Designing a minibinder against a ferritin/DPS-like protein from Planctomycetaceae

The target is a ferritin/DPS domain-containing protein from a Planctomycetaceae bacterium, and the sequence used may be only one domain of it. Proteins of this family are best known for storing iron.

Target sequence: MAETKISSQLNDLLIQIGRSFLQYVDESWPWVSTAEQESRQTLEDLAANQRESVGALARLLNEYGHFIDFGTYPTVYTSLHYVDVEFLLDQLEQNQAMIVKVCESTATTVQSDSVSANLLRDIAIAEQRRLDELRKLAAK

The site is formed by two helical stretches and a loop. One helical stretch carries Gly18, Arg19, Asp26 and Glu27; the other runs from Arg51 to Asn62 and includes Val54, Gly55, Ala58 and Arg59. The loop, from Gly65 to Tyr73, presents Phe67, Ile68 and Phe70. The surface therefore mixes greasy patches with both positive and negative charge.

The binder is a 63-residue minibinder that meets this site mainly through its second and third helices, with help from the fourth.

Starting sequence: SSEEAREALREYIEKLTPSQREQFQRFLRQNPGYTWSDAFRYLRYVFGFGADPRFLRFFRRAR

Structure prediction before any mutation:
């Protein structure tokens, strides 16, 4: 059974990803008047795909017998409504890049539990792919 | 409204497969102080629920 410390690290990562700026944008659509239909669809798809990582963490926490704290969105996100699409995509990219780094560092922190570490490495790869897609969207 | 969100939650819980229901029941046992906002988050993240307008209205209000 994983230690309480490992489960706490998993829950912290769950909050980082589940309360990411990408998830916030998907739920609130703060730039509706400035976004093209294609960009909106891409962000919706990325957000839905990202929730698979959050779900995997939630399932592992359940298997470890640990409660799940879903956290809350950073309040600063509310200040990003009605910005132009270029600025919004830049903020999405920055937040996603931070998430990749947190996934990788957390995988190292929990490396004594190979199940957790392997899951987090898989999640890091998936989050990197989402970052790559955000960069492609921003290059348009 | 919270009443619409509760109705949506009940409807989705009733439609869970046996495997999904077991996972959801385990979540409830592990989180005895859960709010129904937490239950919506679980459904959204673990089972992919979230396109329902009743969920979206709830999330936008509860953020």
């Amino acid at each position: 059974m994983a230690e309480t410390k490992i489960s706490s690290q998993l829950n912290d990562l769950l909050i980082q990803i589940g309360r990411s700026f990408l998830q916030y944008v998907d739920e609130s659509w703060p730039w509706v008047s400035t976004a093209e239909q294609e960009s909106r669809q891409t962000l919706e798809d990325l957000a839905a795909n990202q929730r698979e990582s959050v779900g995997a963490l939630a399932r592992l926490l359940n298997e470890y017998g640990h409660f799940i704290d879903f956290g809350t969105y950073p309040t600063v996100y509310t200040s990003l409504h009605y910005v132009d699409v270029e600025f919004l995509l830049d903020q999405l990219e920055q937040n996603q890049a931070m998430i990749v780094k947190v996934c990788e560092s957390t995988a190292t922190t929990v490396q004594s539990d190979s199940v957790s570490a392997n899951l987090l490495r898989d999640i890091a790869i998936a989050e990197q792919r989402r970052l790559d897609e955000l960069r492609k969207l921003a290059a348009k | 409204s919270s009443e619409e969100a509760r109705e949506a939650l009940r409807e989705y819980i009733e439609k869970l497969t046996p495997s999904q229901r077991e996972q959801f029941q385990r979540f409830l046992r592990q989180n005895p102080g859960y709010t129904w906002s937490d239950a919506f988050r679980y459904l959204r993240y673990v089972f992919g629920f979230g396109a329902d307008p009743r969920f979206l209205r709830f999330f936008r209000r509860a953020r």

All structures and outcomes here are computed by a model, not measured, so real binding remains unknown. Each mutant is compared with the parent sequence, meaning the best design so far.

The first mutant combines Asn31 to Arg, in the loop after helix 2, with Arg63 to Pro, at the binder's C-terminal end. It underperforms the parent sequence in silico. Asn31 touches target Phe67 and its side chain hydrogen-bonds to the backbone of Ile68; Arg31 keeps Phe67 but swaps that bond for a salt bridge with Asp69. Residue 63 has only slight contacts either way. The pose also shifts, and binder Arg41 loses its packing on target Arg19, so neither change can be blamed alone.

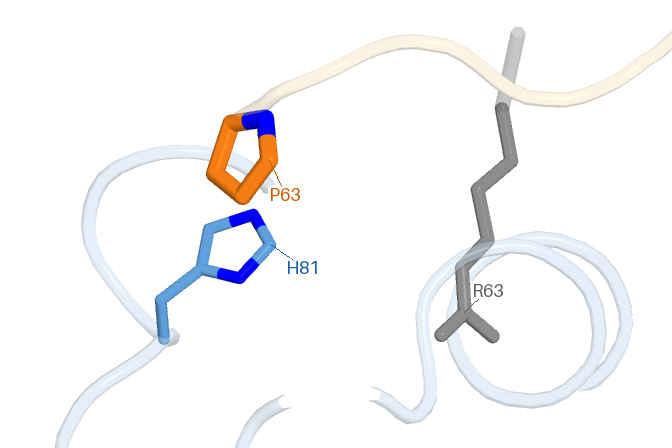
Binder change Arg63 to Pro is shown with the old side chain in gray, the new one in orange and target His81 in blue. The close-ups each come from a single predicted structure, whose polar contacts are dashed; the description keeps to bonds found in a majority of the models.

The second mutant pairs Phe27 to Tyr, on helix 2, with Asn31 to Arg. The calculation disfavors it. Phe27 packs against target Ile68 and Phe70; Tyr27 sits on Phe67 and Ile68 instead, and its side chain hydrogen-bonds to the backbone of Ile68. Arg31 again reaches Asp69. Elsewhere, binder Arg44 loses its salt bridge with target Asp26, a loss of charge pairing that may outweigh the new bonds.

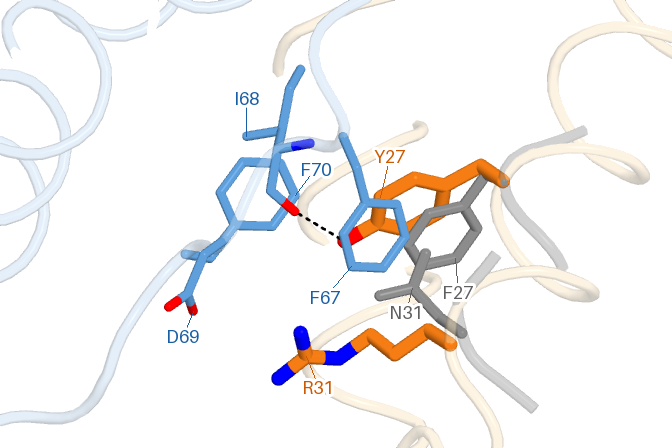
Binder changes Phe27 to Tyr and Asn31 to Arg are shown near target Phe67, Ile68, Asp69 and Phe70.

Another mutant keeps Phe27 to Tyr but takes Asn31 to Ile. It too is predicted to diminish binding. Tyr27 makes the same new contacts as before, while Ile31 retains Phe67 and gives up the hydrogen bond to the backbone of Ile68. Isoleucine has no polar side-chain group to replace that bond, which probably contributes, although binder Tyr42 also loses its packing on Ile68.

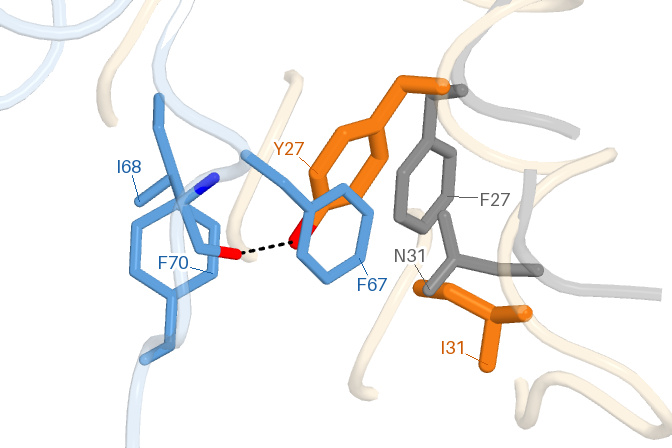
Binder changes Phe27 to Tyr and Asn31 to Ile are shown near target Phe67, Ile68 and Phe70.

On helix 3, Asp38 to Ile is joined with Arg41 to Met. This mutant is computed to be strongly unfavorable. Ile38 still packs on target Phe70, as Asp38 does. Arg41 packs on Arg19 and Phe70 and forms a salt bridge with Glu27; Met41 keeps the packing and loses the salt bridge. An uncharged side chain cannot pair with Glu27, a likely part of the large drop.

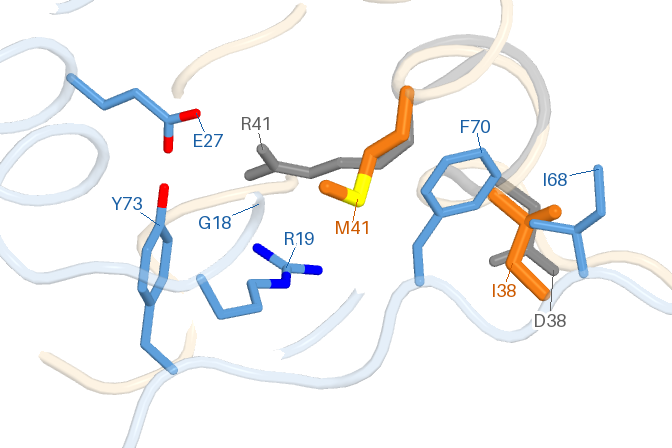
Binder changes Arg41 to Met and Asp38 to Ile are shown near target Gly18, Arg19, Glu27, Ile68, Phe70 and Tyr73.

Next come Phe27 to His and Asp38 to Tyr. Together they underperform the parent sequence. His27 leaves Phe70 and rests on Phe67 and Ile68. Tyr38 gains a good deal, touching Phe67, Ile68 and Phe70 and hydrogen-bonding through its side chain to the backbone of Ile68. Against that, binder Asn31 loses its bond to the same backbone and Arg44 loses its salt bridge with Asp26. The balance of contacts does not settle why the result is worse.

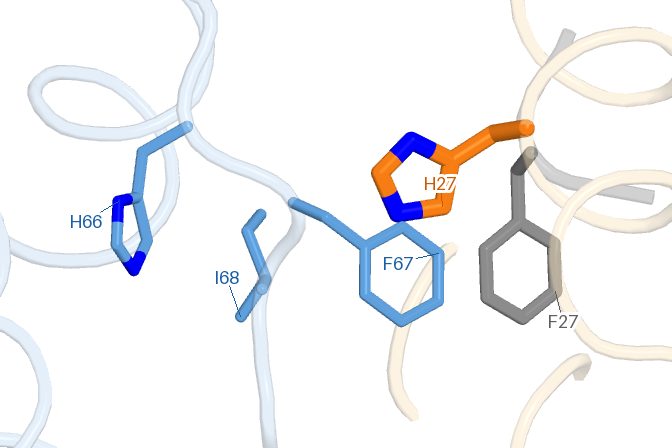
Binder change Phe27 to His is shown near target His66, Phe67 and Ile68.

A helix 2 mutant carries Arg26 to Pro and Phe27 to Met. The calculation disfavors it by a wide margin. Arg26 had packed on target Asn62 and Phe27 on Ile68 and Phe70; neither replacement holds a steady contact, and the pose shifts. Proline tends to disrupt helices, so it may unsettle this segment, but the two changes are not separated.

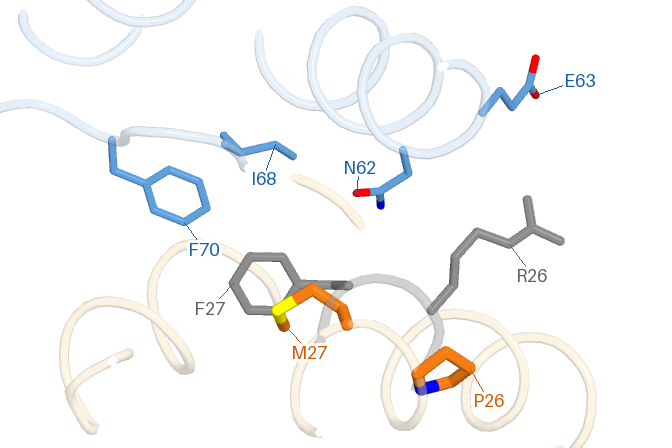
Binder changes Phe27 to Met and Arg26 to Pro are shown near target Asn62, Glu63, Ile68 and Phe70.

Gln30 to Trp, on helix 2, is tested with Asp38 to Arg, on helix 3. The pair is computed to be unfavorable. Trp30 still packs on target Gly65, as Gln30 does, and Arg38 adds Phe67 to the existing contact with Phe70. Nothing is visibly lost, so the contacts do not explain the outcome.

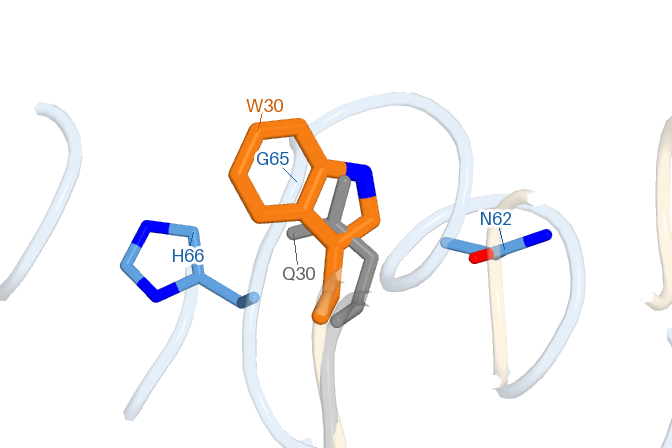
Binder change Gln30 to Trp is shown near target Asn62, Gly65 and His66.

Gln30 to Arg then appears with Arg41 to Phe. This mutant falls far behind the parent sequence in silico. Arg30 trades packing on Gly65 for a side-chain hydrogen bond to the backbone of Asn62. Phe41 still covers Arg19 and Phe70 but has no charge to offer Glu27. As with Met41, losing that salt bridge is a plausible contributor; binder Tyr42 also loses its hydrogen bond to Asn62.

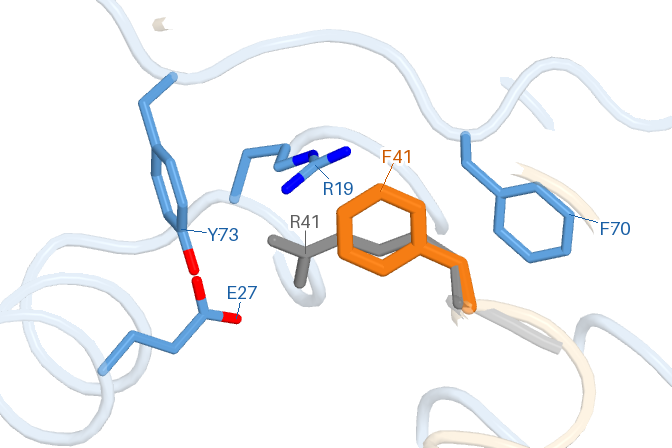
Binder change Arg41 to Phe is shown near target Arg19, Glu27, Phe70 and Tyr73.

Arg44 to Tyr, on helix 3, is combined with Arg60 to Lys, on helix 4. The calculation favors this mutant, and both changes are carried forward. Arg44 had paired with target Asp26 while sitting near the like-charged Arg51; Tyr44 packs on Arg51 and hydrogen-bonds to it. Lys60 takes over the salt bridge with Asp26 and packs on Glu27. Removing one positive charge from beside Arg51 while keeping Asp26 paired may help, though the two effects are not isolated.

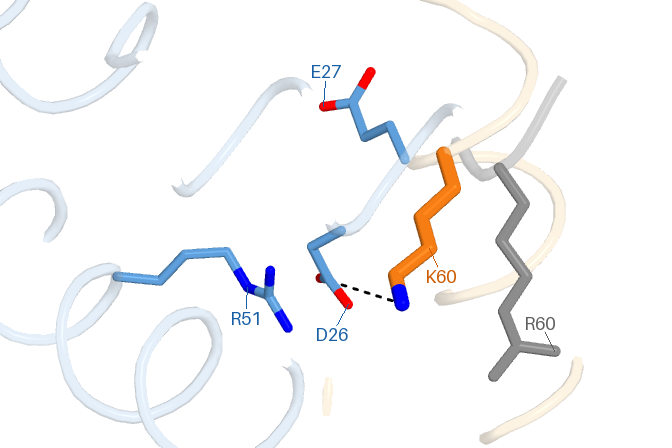
Binder change Arg60 to Lys is shown near target Asp26, Glu27 and Arg51.

From this new parent sequence, Tyr45 to Ser and Val46 to Met are made side by side on helix 3. The mutant is predicted to diminish binding severely. In the parent, Tyr45 packs on target Arg51, Val54, Gly55 and Phe70, and Val46 on Ala58 and Asn62. The model finds no reliable placement for the mutant, so its contacts cannot be compared. Serine is too small to fill tyrosine's space, a probable factor.

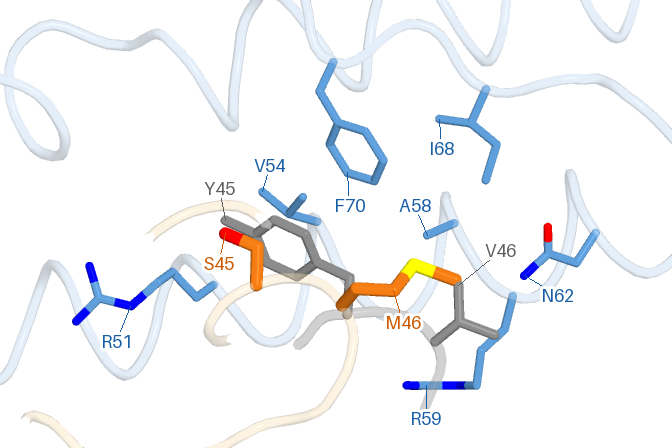
Binder changes Tyr45 to Ser and Val46 to Met are shown near target Arg51, Val54, Ala58, Arg59, Asn62, Ile68 and Phe70.

Tyr45 to Phe is next paired with Arg63 to Asp. This combination underperforms in silico. Phe45 preserves every contact of Tyr45, including a hydrogen bond from the binder's backbone to Arg59. At the C-terminal end, Arg63 had bonded to target Arg19 through its backbone; Asp63 forms a salt bridge with Arg19 but lies near Glu27. That like charge may be a cost.

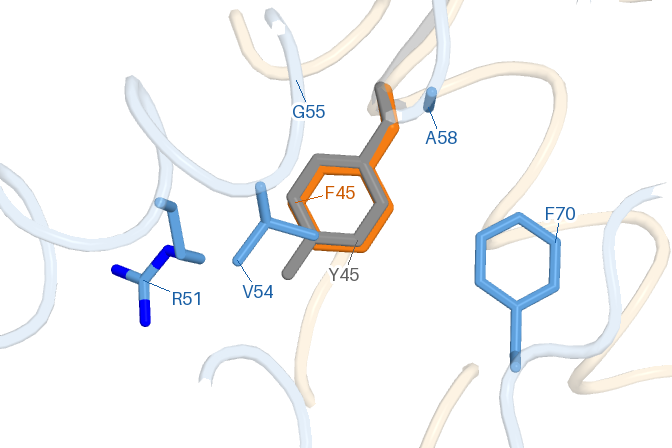
Binder change Tyr45 to Phe is shown near target Arg51, Val54, Gly55, Ala58 and Phe70.

The same Tyr45 to Phe change is also tried with Phe27 to Tyr. Here the prediction is roughly level with the parent sequence, which is kept. Phe45 again holds all of its predecessor's contacts. Tyr27 moves from Phe70 to Phe67 and Ile68 and gains a side-chain hydrogen bond to the backbone of Ile68, while binder Gln23 and Gln30 each lose a hydrogen bond. These gains and losses may roughly cancel.

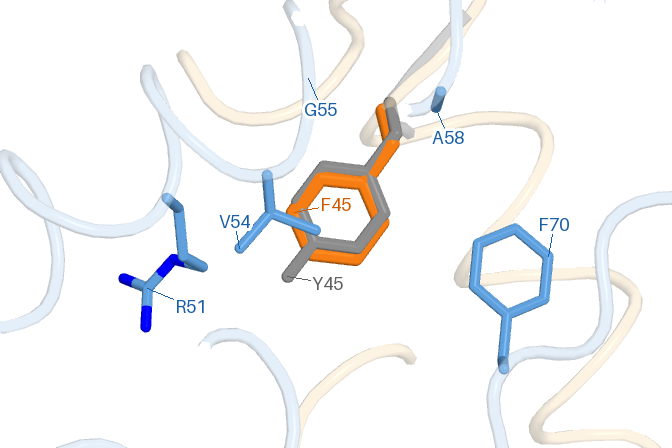
Binder change Tyr45 to Phe, made here alongside Phe27 to Tyr, is shown near target Arg51, Val54, Gly55, Ala58 and Phe70.

Two helix 3 changes follow, Arg41 to Lys and Tyr45 to Asp. The result is far worse than the parent sequence by calculation. No trustworthy pose emerges, so the fate of Arg41's salt bridge with Glu27 is unclear. Lysine keeps the positive charge, whereas aspartate puts a small, charged group where an aromatic ring had packed, which makes Asp45 the likelier problem.

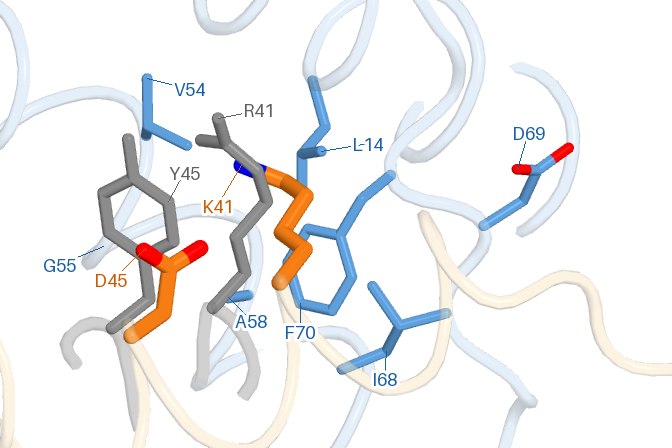
Binder changes Tyr45 to Asp and Arg41 to Lys are shown near target Leu14, Val54, Gly55, Ala58, Ile68, Asp69 and Phe70.

Asn31 to Val, in the loop, accompanies Tyr45 to Thr, on helix 3. Binding is predicted to fall sharply. In this parent, Asn31 only packs on target Phe67, while Tyr45 covers a much wider patch. Again the model cannot place the mutant with confidence. Threonine lacks the aromatic ring, which probably matters, but the pair hides each change's share.

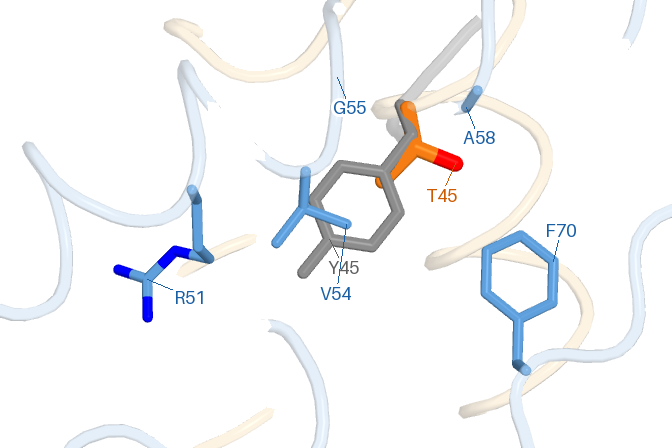
Binder change Tyr45 to Thr is shown near target Arg51, Val54, Gly55, Ala58 and Phe70.

Trp36 to Leu and Tyr42 to Phe are both on helix 3. This mutant outperforms the parent sequence in silico, and both changes join it. Residue 36 has no steady contact with the target before or after. Tyr42 had packed on Asn62, Ile68 and Phe70 and hydrogen-bonded to Asn62; Phe42 keeps Ile68 and Phe70, while binder Arg26 now bonds to Asn62. A less polar ring may suit the greasy pair better, but the share owed to Leu36 is unknown.

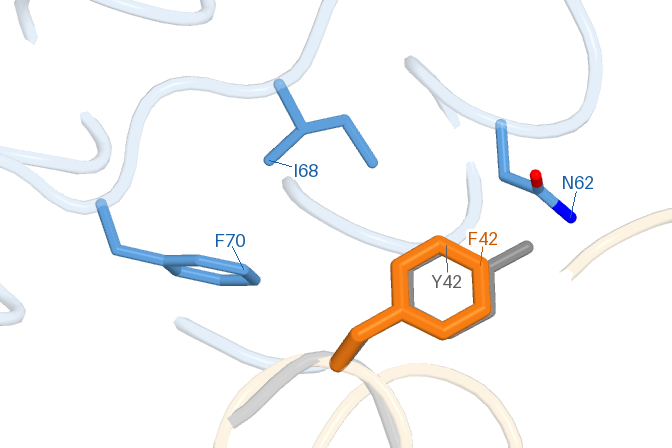
Binder change Tyr42 to Phe is shown near target Asn62, Ile68 and Phe70.

Arg41 to Glu is combined with Tyr45 to Gly on helix 3. The calculation disfavors the pair, so the parent sequence stays. Glu41 reverses the pairing, forming salt bridges with target Arg19 and Arg51 in place of Glu27, and still packs on Phe70. Gly45 makes only faint contact with Arg51 and Gly55, and the pose shifts. With no side chain to fill the patch, Gly45 plausibly costs more than the new charge pairs return.

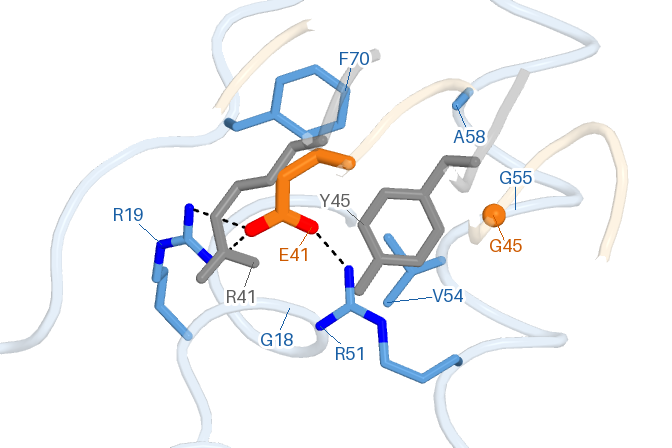
Binder changes Arg41 to Glu and Tyr45 to Gly are shown near target Gly18, Arg19, Arg51, Val54, Gly55, Ala58 and Phe70.

The best design overall therefore carries Trp36 to Leu, Tyr42 to Phe, Arg44 to Tyr and Arg60 to Lys. It is predicted to be far better than the start, with a confidently modelled interface.

Final sequence: SSEEAREALREYIEKLTPSQREQFQRFLRQNPGYTLSDAFRFLYYVFGFGADPRFLRFFKRAR

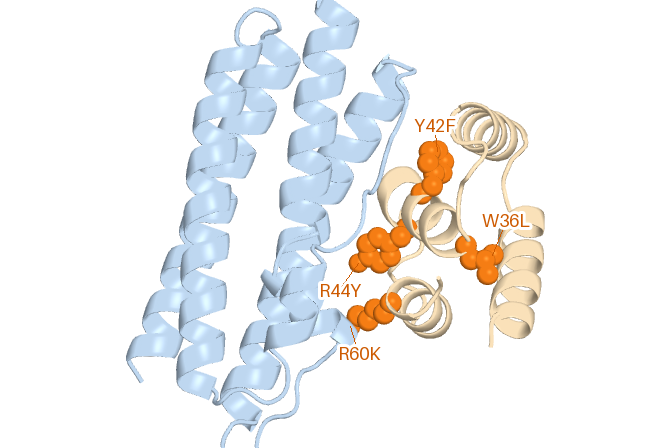
The whole final complex shows the target in pale blue and the binder in pale orange, with side chains that differ from the start as orange spheres.

What the predictions favor is a binder that fills the greasy patches with aromatic rings and matches the charges around them. Position 45 wants a large aromatic: Phe keeps Tyr's contacts and is level in one pairing, while every mutant with Ser, Thr, Asp or Gly there does worse. Position 42 favors Phe against Ile68 and Phe70, and position 27 is best left as Phe, with Tyr a possible alternative.

For charge, keep Arg41 opposite Glu27; Met, Phe, Lys and Glu all appear in losing mutants, though never alone. Tyr44 beside Arg51 and Lys60 opposite Asp26 are favored as a pair. Asn31, Gln30 and Asp38 are safest unchanged, since no mutant altering them improves, but their individual weight is unproven. Avoid small or charged residues at position 45, and be wary of proline at position 26. Above all, extra contacts alone are a poor guide: several mutants gain them and still lose ground in the calculation.